# Fitting a minibinder to an exposed β-sheet

An exposed β-sheet poses a double chemical problem: a binder must cover its nonpolar side chains while finding partners for the hydroxyl and backbone groups that lose access to water. The site here was such a surface, bordered by loops, on the DNA-binding protein in cluster with a Type I restriction-modification system from an Acidisoma bacterium.

Target sequence, possibly one domain of the protein: MLLSMARQPAYVLGRRWDILEWNRAAAAVFGDYGRLEGDARNIMHMVFANPQHRAKVVDWDTLAPIALANFRADSVRFAGDPDFERLISLLRTTSSEFETLWSRHEVSSSIAGFKRIDQPEVGRMVFEYTRLAVLDNSDLKLVIYTPMREENTAAKLDRLLQEP

Starting 90-residue minibinder: HRLSKSELLAALLEVIREALGGPFRVTVEIDGDDDDDDDDDDTITIIIEFPGDLAEIFAAAFRIADALRRNFRFFNSPNFQIILRRFPSR

Predicted starting complex, target first:
């Protein structure tokens, strides 16, 4: 996969927002996606059903509704897809927050946002993320995190990438 | 100072043009065409088409993301979508 930019954490999402590919920077900041299996390697599952990931996200209460609204907007064309419906059912039964927010039927599209992460080794990092669709016939989404000036995020990322 | 949706679109296109530098085609689609042009809920889709390959598309995406960070005012603008793809075959 062509996610070679070492200083911008990035990953590629499929139609259900499964994490299909990621770069070393994303793994260093957000955790080793390679150790997640099945439905757990999925953005909605990480947001709503992964306590370790949730603990890192400073503004979870603000970001989770936004993430779900964007996910719902992307999901409209997959109504009736059994794999998509299975993921929704799992999350509704696993997370009361997901059930509550899903029942609101909110939809939103956005290309950018902010994310503050309390990373265990280097402390707080601040990113702007950008969401882009790529090869629209393949339903791929590319999410790129760019270090903001705050919290010396670029320097902290460099420190994470130097470690074995 | 608040920008109208059309002013935000123009500013966003300038950021994209500067980030890419080279030849590309831009198409803008407005989702939810209705009789009321005051509808702020419309989604604006910016489709950017390149002569290059997939590697060049990914490189462009990283440049656009970096350029958007430098232009702070755009990332709080909901209802925009950017699609990157290759020129369709003719």
């Amino acid at each position: 996969m062509l996610l070679s930019m070492a200083r911008q954490p990035a990953y590629v999402l499929g139609r259900r927002w499964d994490i299909l590919e990621w770069n070393r920077a994303a793994a260093a900041v957000f955790g080793d996606y390679g150790r997640l299996e099945g439905d757990a390697r999925n953005i909605m599952h990480m947001v709503f059903a992964n306590p370790q990931h949730r603990a890192k996200v400073v503004d979870w209460d603000t970001l989770a509704p936004i993430a779900l609204a964007n996910f719902r907007a992307d999901s409209v064309r997959f109504a009736g897809d059994p794999d998509f419906e299975r993921l929704i059912s799992l999350l509704r039964t696993t997370s009361s927050e997901f059930e509550t927010l899903w029942s609101r039927h909110e939809v939103s599209s956005s290309i950018a946002g902010f994310k503050r992460i309390d990373q265990p080794e280097v402390g707080r990092m601040v990113f702007e993320y950008t969401r882009l669709a790529v090869l629209d016939n393949s339903d791929l989404k590319l999410v790129i995190y760019t270090p903001m000036r705050e919290e010396n995020t670029a320097a902290k990322l460099d420190r994470l990438l130097q470690e074995p | 100072h608040r920008l109208s949706k059309s002013e935000l679109l123009a500013a966003l296109l300038e950021v994209i043009r500067e980030a890419l530098g080279g030849p590309f085609r831009v198409t803008v689609e407005i989702d939810g065409d209705d009789d009321d042009d005051d509808d702020d809920d419309d989604t604006i889709t910016i489709i950017i088409e390149f002569p290059g390959d997939l590697a060049e598309i990914f490189a462009a995406a990283f440049r656009i993301a970096d350029a958007l960070r430098r232009n702070f005012r755009f990332f709080n603008s909901p209802n925009f979508q950017i699609i990157l793809r290759r020129f369709p075959s003719r």

Initially, the binder's second helix laid F58, F62 and A65 across a patch that included target V12, L142 and I144. Its third strand made backbone hydrogen bonds to target A133 and L135. All structures and binding effects here were computed and would need confirming by experiment.

Each variant was made from the best design up to that point, called the working design. All mutations were in the binder.

## 1. D31R and L84F

Binder D31 had no lasting contact with the target, while L84 made backbone hydrogen bonds to target A133 and L135. The mutations were predicted to be neutral, so the starting design was kept. F84 preserved those bonds and reached target L132, but the added contact brought no evident advantage.

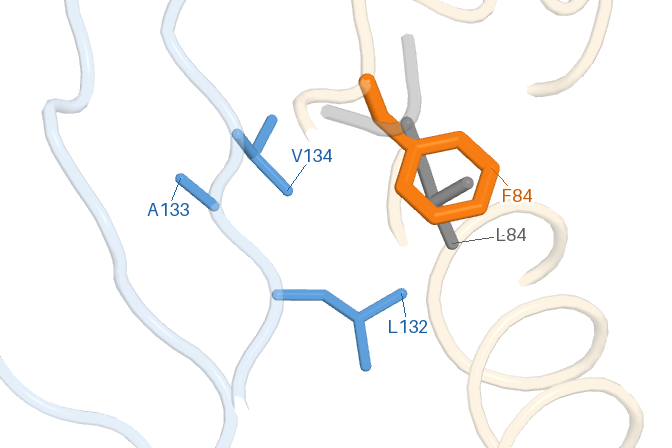
L84F beside target L132, A133 and V134, with the old side chain gray, the new one orange and target residues blue. Dashes in these pictures mark polar contacts in a single prediction; some don't hold up in repeat predictions, and the text doesn't count them.

## 2. T43I, I83A and L84F

Binder T43 grazed target S109, I83 rested on target A133, and L84 paired with the target backbone. This variant ranked better and became the working design.

I43 settled against target S109, A83 met target A133 and L135, and F84 reached target L132. Binder I47 also gained contact with target L135, as did binder A61 and I64 with L132. Trimming residue 83 may have let the surfaces approach more closely, although no mutation was tested alone.

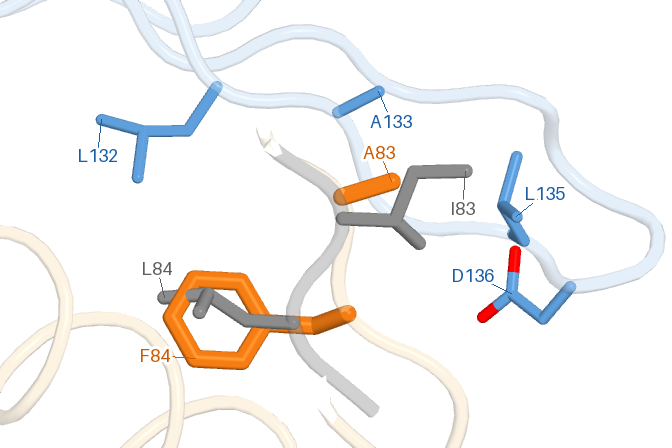
L84F and I83A with target L132, A133, L135 and D136.

## 3. I64Q, N76H and F80I

Binder I64 lay against target L132, N76 shared a backbone hydrogen bond with target A112, and F80 covered target I111 while bonding to the backbone of S109. The modelled interaction got much weaker, and the variant was dropped.

H76 found target F114 and E128, but Q64 and I80 only skimmed their nonpolar partners, and the backbone bonds at 76 and 80 disappeared. Poorer hydrophobic cover and lost pairing probably outweighed the gains.

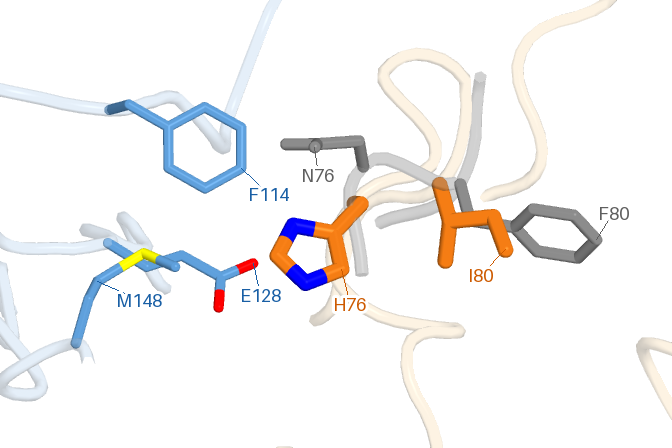
N76H and F80I with target F114, E128 and M148, the old binder overlaid on the new pose.

## 4. A65N, F80W and R86P

Binder A65 sat against target T130 and I144, F80 engaged target S109 and I111, and R86 had no regular partner. The combination was predicted to be beneficial and was carried forward.

N65 hydrogen-bonded to target T130 and T146, W80 covered target I111 and bonded to its backbone, and P86 met target V134 and D136. An asparagine amide can satisfy threonine hydroxyls within a nonpolar surface, a plausible benefit, though any of these mutations could have contributed.

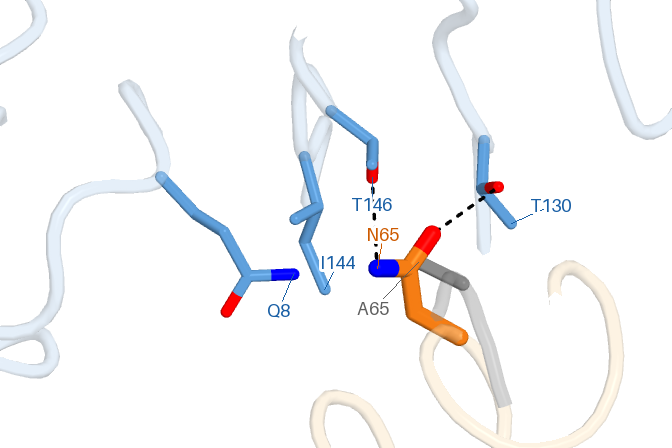
A65N among target Q8, T130, I144 and T146.

## 5. L12Q, A83V and P86K

Binder L12 touched target I111, A83 lay against target A133 and L135, and P86 against target V134 and D136. The variant ranked far worse and was discarded.

Q12 let go of target I111, V83 kept only L135, and K86 gained a backbone hydrogen bond to D136 but lost V134. Binder I47 also left target L135, and N79 lost its bonds to target S109. This widespread loosening likely explained the decline.

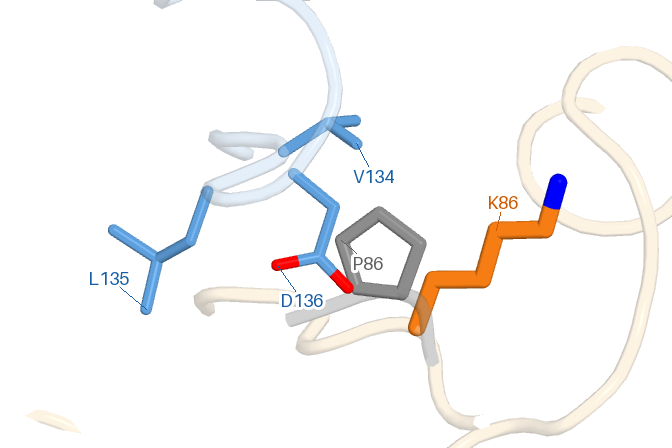
P86K beside target V134, L135 and D136.

## 6. A61M and I82L

Binder A61 scarcely reached target L132, L142 and I144, while I82 contacted target I111 and L132 and paired with the A133 backbone. The modelled interaction was essentially unchanged, and the working design stayed. M61 extended to target L132, A133 and L142, and L82 reproduced the isoleucine's contacts. The contacts did not explain why fuller packing went unrewarded.

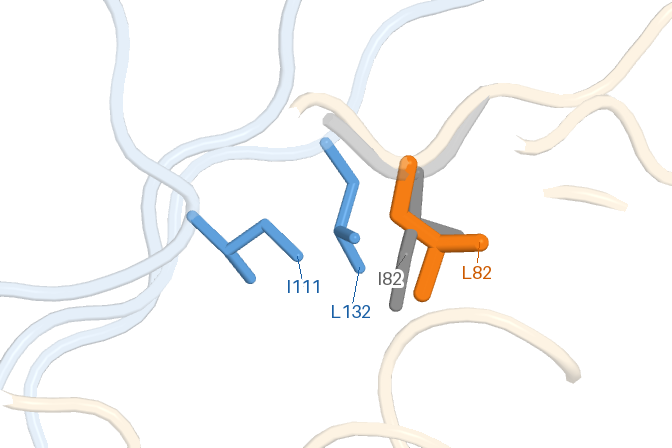
I82L with target I111 and L132.

## 7. D31R and A61M

Binder D31 lacked a target partner, and A61 was only just within reach of target L132, L142 and I144. The modelled interaction got stronger, making this the working design.

M61 filled the space beside target L132, A133 and L142, R31 brushed target A73, and binder F74 gained target M148. Flexible, nonpolar methionine plausibly suited that gap. Each mutation had already appeared in a neutral variant, however, so neither earned the credit alone.

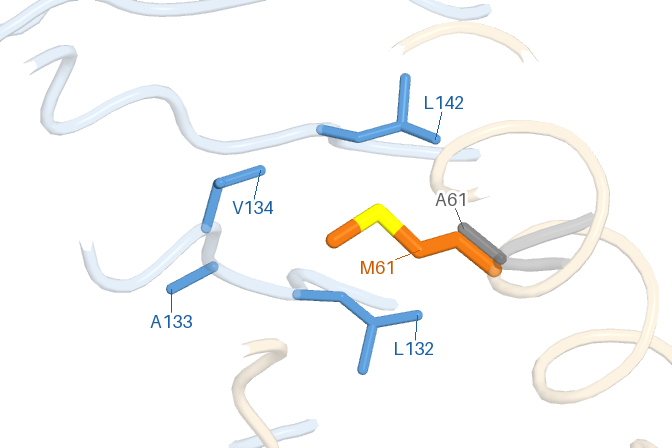
A61M among target L132, A133, V134 and L142.

## 8. N65A, F72R and R90Q

Binder N65 hydrogen-bonded to target T130 and T146, whereas F72 and R90 made no persistent contact. These mutations were predicted to be deleterious and were not kept. A65 still touched target T130 and I144, but its methyl group could not hydrogen-bond, which was the likeliest cost. Binder I64 also lost target L132, and F74 lost target F114.

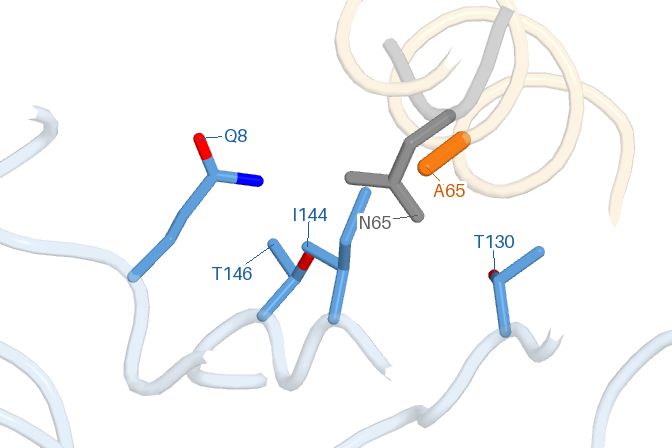
N65A with target Q8, T130, I144 and T146.

## 9. L9V, A55E and I82L

Binder L9 had no target partner, A55 grazed target L2, and I82 engaged target I111, L132 and A133. The variant ranked worse and was set aside.

L82 retained only target L132, and binder I64 and F74 lost their nonpolar contacts. Because leucine had preserved this position's contacts in variant 6, the accompanying mutations or the combination may have been responsible.

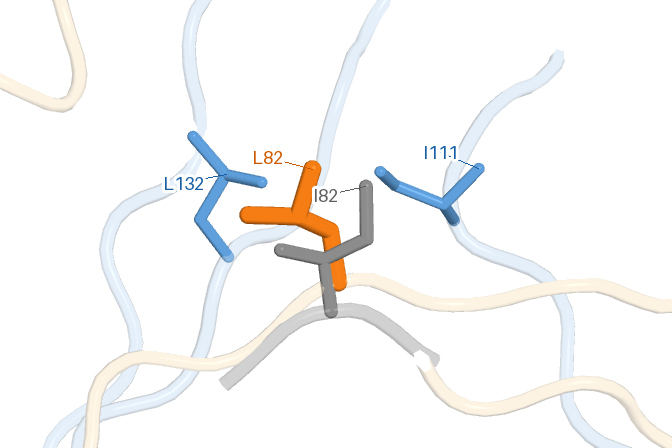
I82L beside target I111 and L132.

## 10. I82L and F87V

Binder I82 rested on target I111 and L132 and bonded to the A133 backbone, while F87 had no stable contact. The predicted effect was neutral, leaving the working design in place. L82 kept all those contacts and V87 remained unengaged, suggesting that position 82 could accept either aliphatic shape.

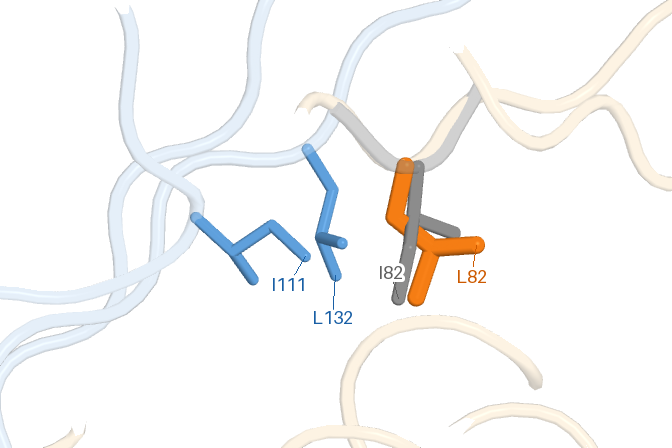
Target I111 and L132 around the I82L mutation.

## 11. I46V, N65A and F72R

Of these binder residues, only N65 consistently met the target, at T130, I144 and T146. A weaker modelled interaction ruled the variant out. A65 kept just target I144, and binder I64 and F74 again lost contacts. Missing threonine hydrogen bonds were a reasonable explanation, although F72R accompanied N65A both here and in variant 8.

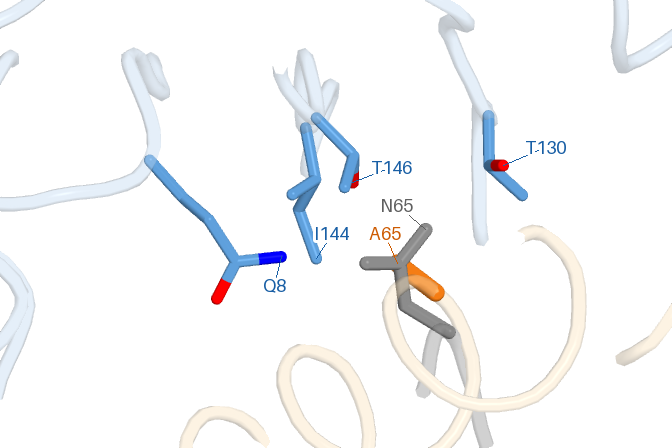
N65A facing target Q8, T130, I144 and T146.

## 12. D66A, N79Q and A83V

Binder D66 skimmed target Q8, N79 bonded to target S109 through both backbone and side chain, and A83 touched target A133 and L135. The result ranked worse than the working design, which was retained.

Q79 kept only the backbone bond, perhaps because its longer side chain misplaced the amide. V83 held its contacts, but binder I47 again lost target L135, hinting at crowding by the branched valine.

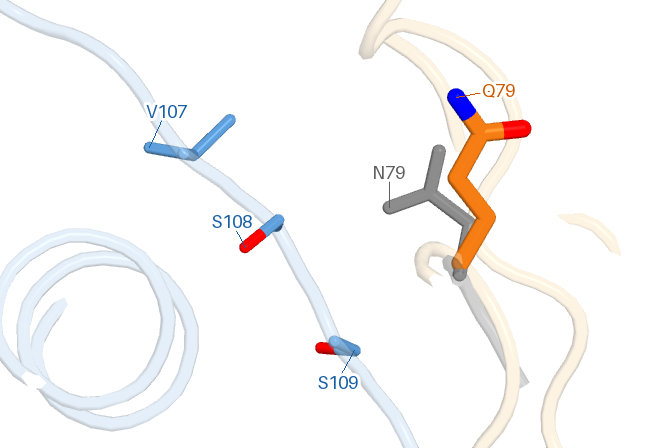
N79Q alongside target V107, S108 and S109.

## 13. V28S and F74V

Binder V28 did not engage the target, while F74 lay against target F114 and M148. The pair was predicted to be deleterious and was rejected.

V74 reached neither residue, and neighbouring binder F75 lost target I111 and E128. Valine was probably too short to replace the ring, though a polar serine at 28 might also have disturbed the binder's own fold.

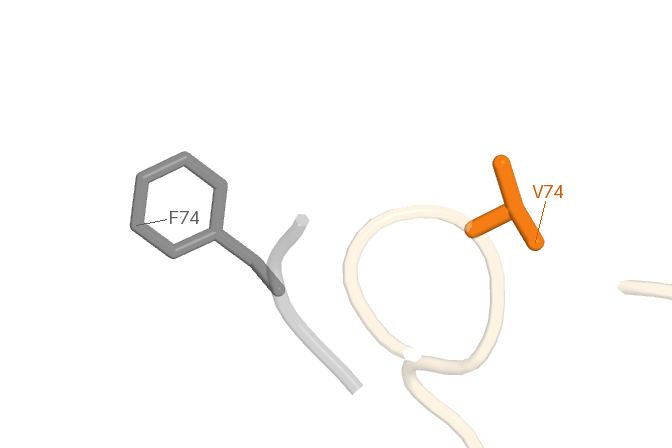
F74V, with the old binder superimposed on the new pose and no target residue near enough to draw.

## 14. I47F, N65H and F74M

Binder I47 touched target L135, N65 bonded to target T130 and T146, and F74 covered target F114 and M148. The modelled interaction weakened, so none of the mutations was adopted.

F47 kept its partner, and H65 preserved the hydrogen bonds while adding target Y129 and Y145. M74, however, made no lasting contact, and binder F62 lost target A6 and A10. Removing the ring at 74 may have been costly, as may accommodating the bulkier histidine.

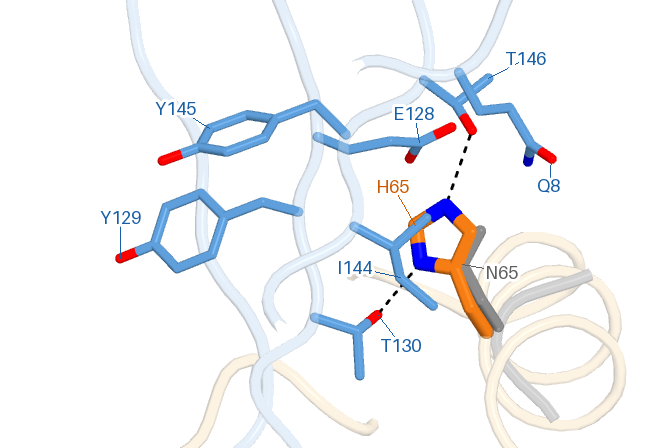
N65H among target Q8, E128, Y129, T130, I144, Y145 and T146.

## 15. I43Q, A83V and R90M

Binder I43 leaned on target S109, A83 met target A133 and L135, and R90 had no partner. This variant ranked worse and was dropped. Q43 only grazed target S109. V83 kept its neighbours, but binder I47 lost target L135, as in the earlier A83V variants, supporting the inference that position 83 had little spare room.

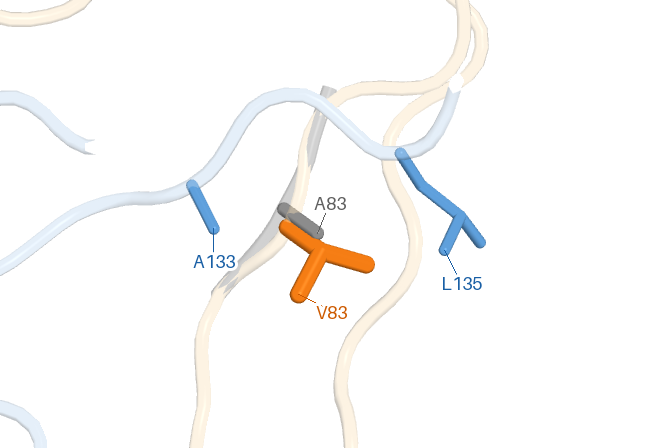
A83V beside target A133 and L135.

## 16. D66H, R73N and A83D

Binder D66 and R73 lightly contacted target Q8 and E128 respectively, and A83 sat against target A133 and L135. The mutations were predicted to be strongly deleterious and were discarded.

H66 and N73 lost those light contacts, D83 kept only target L135, and binder I64 and F74 lost their partners. Placing a carboxylate against a nonpolar patch probably carried a desolvation penalty, though its effect was not isolated.

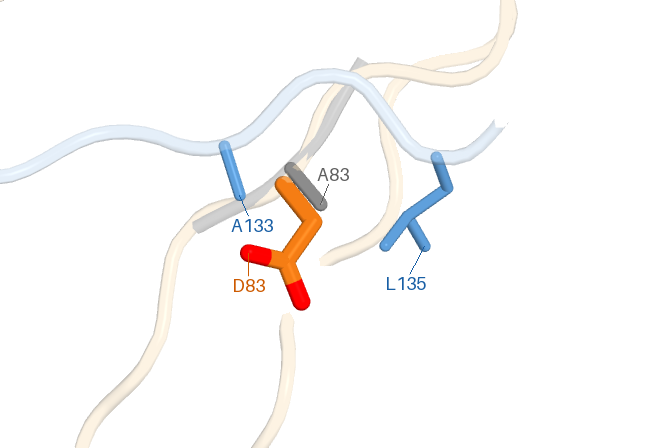
A83D beside target A133 and L135.

## 17. A55E and Q81E

Binder A55 brushed target L2, and Q81 hydrogen-bonded to target S109. The ranking hardly moved, and the working design stood. E55 had no regular contact, while E81 kept the bond despite lying near the like-charged target D74. Water may have screened that repulsion.

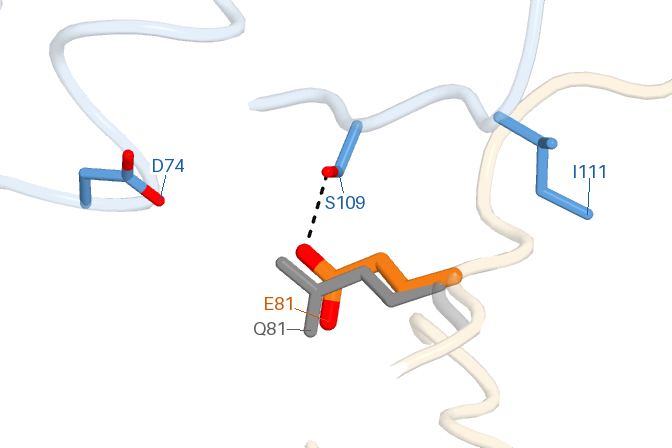
Q81E with target D74, S109 and I111.

## The final design and what the target favors

Variant 7 was the best overall and ranked far better than the start, with a confidently predicted interface. It carried D31R, T43I, A61M, A65N, F80W, I83A, L84F and R86P.

Final sequence: HRLSKSELLAALLEVIREALGGPFRVTVEIRGDDDDDDDDDDIITIIIEFPGDLAEIFAAMFRINDALRRNFRFFNSPNWQIAFRPFPSR

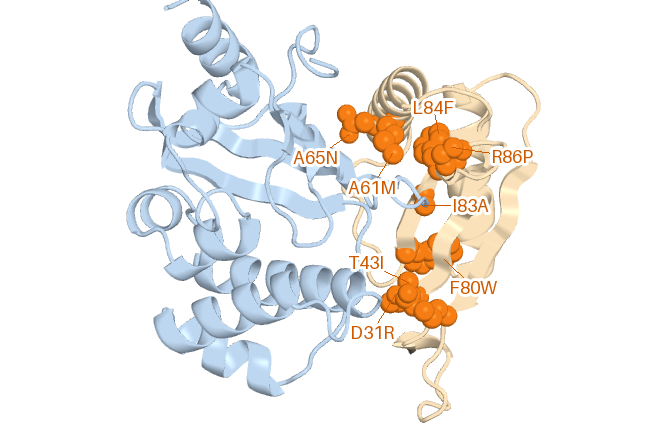
The final complex, with the target pale blue, the binder pale orange and side chains that differ from the start as orange spheres.

The predictions favored a largely nonpolar helix across the sheet, with binder L54, F58, M61, F62 and I64 covering the region around target L2, V12, L132, L142 and I144. Beside these, they favored a compact hydrogen-bonding residue, N65, facing target T130 and T146, while binder R69 formed a salt bridge with target E128.

Binder residues 79 to 84 supplied backbone pairing with target S109, I111, A133 and L135. The preferred design had asparagine at 79, a large aromatic at 80, an aliphatic side chain at 82 and a small alanine at 83. Nonpolar I43, I47 and P86 flanked this pairing, and the ring of binder F74 covered target F114 and M148.

Because mutations came in groups, the warnings remained inferences. The predictions disfavored variants with polar replacements at binder 12, 43 or 64, branching or charge at 83, alanine at 65, or no aromatic ring at 74 or 80.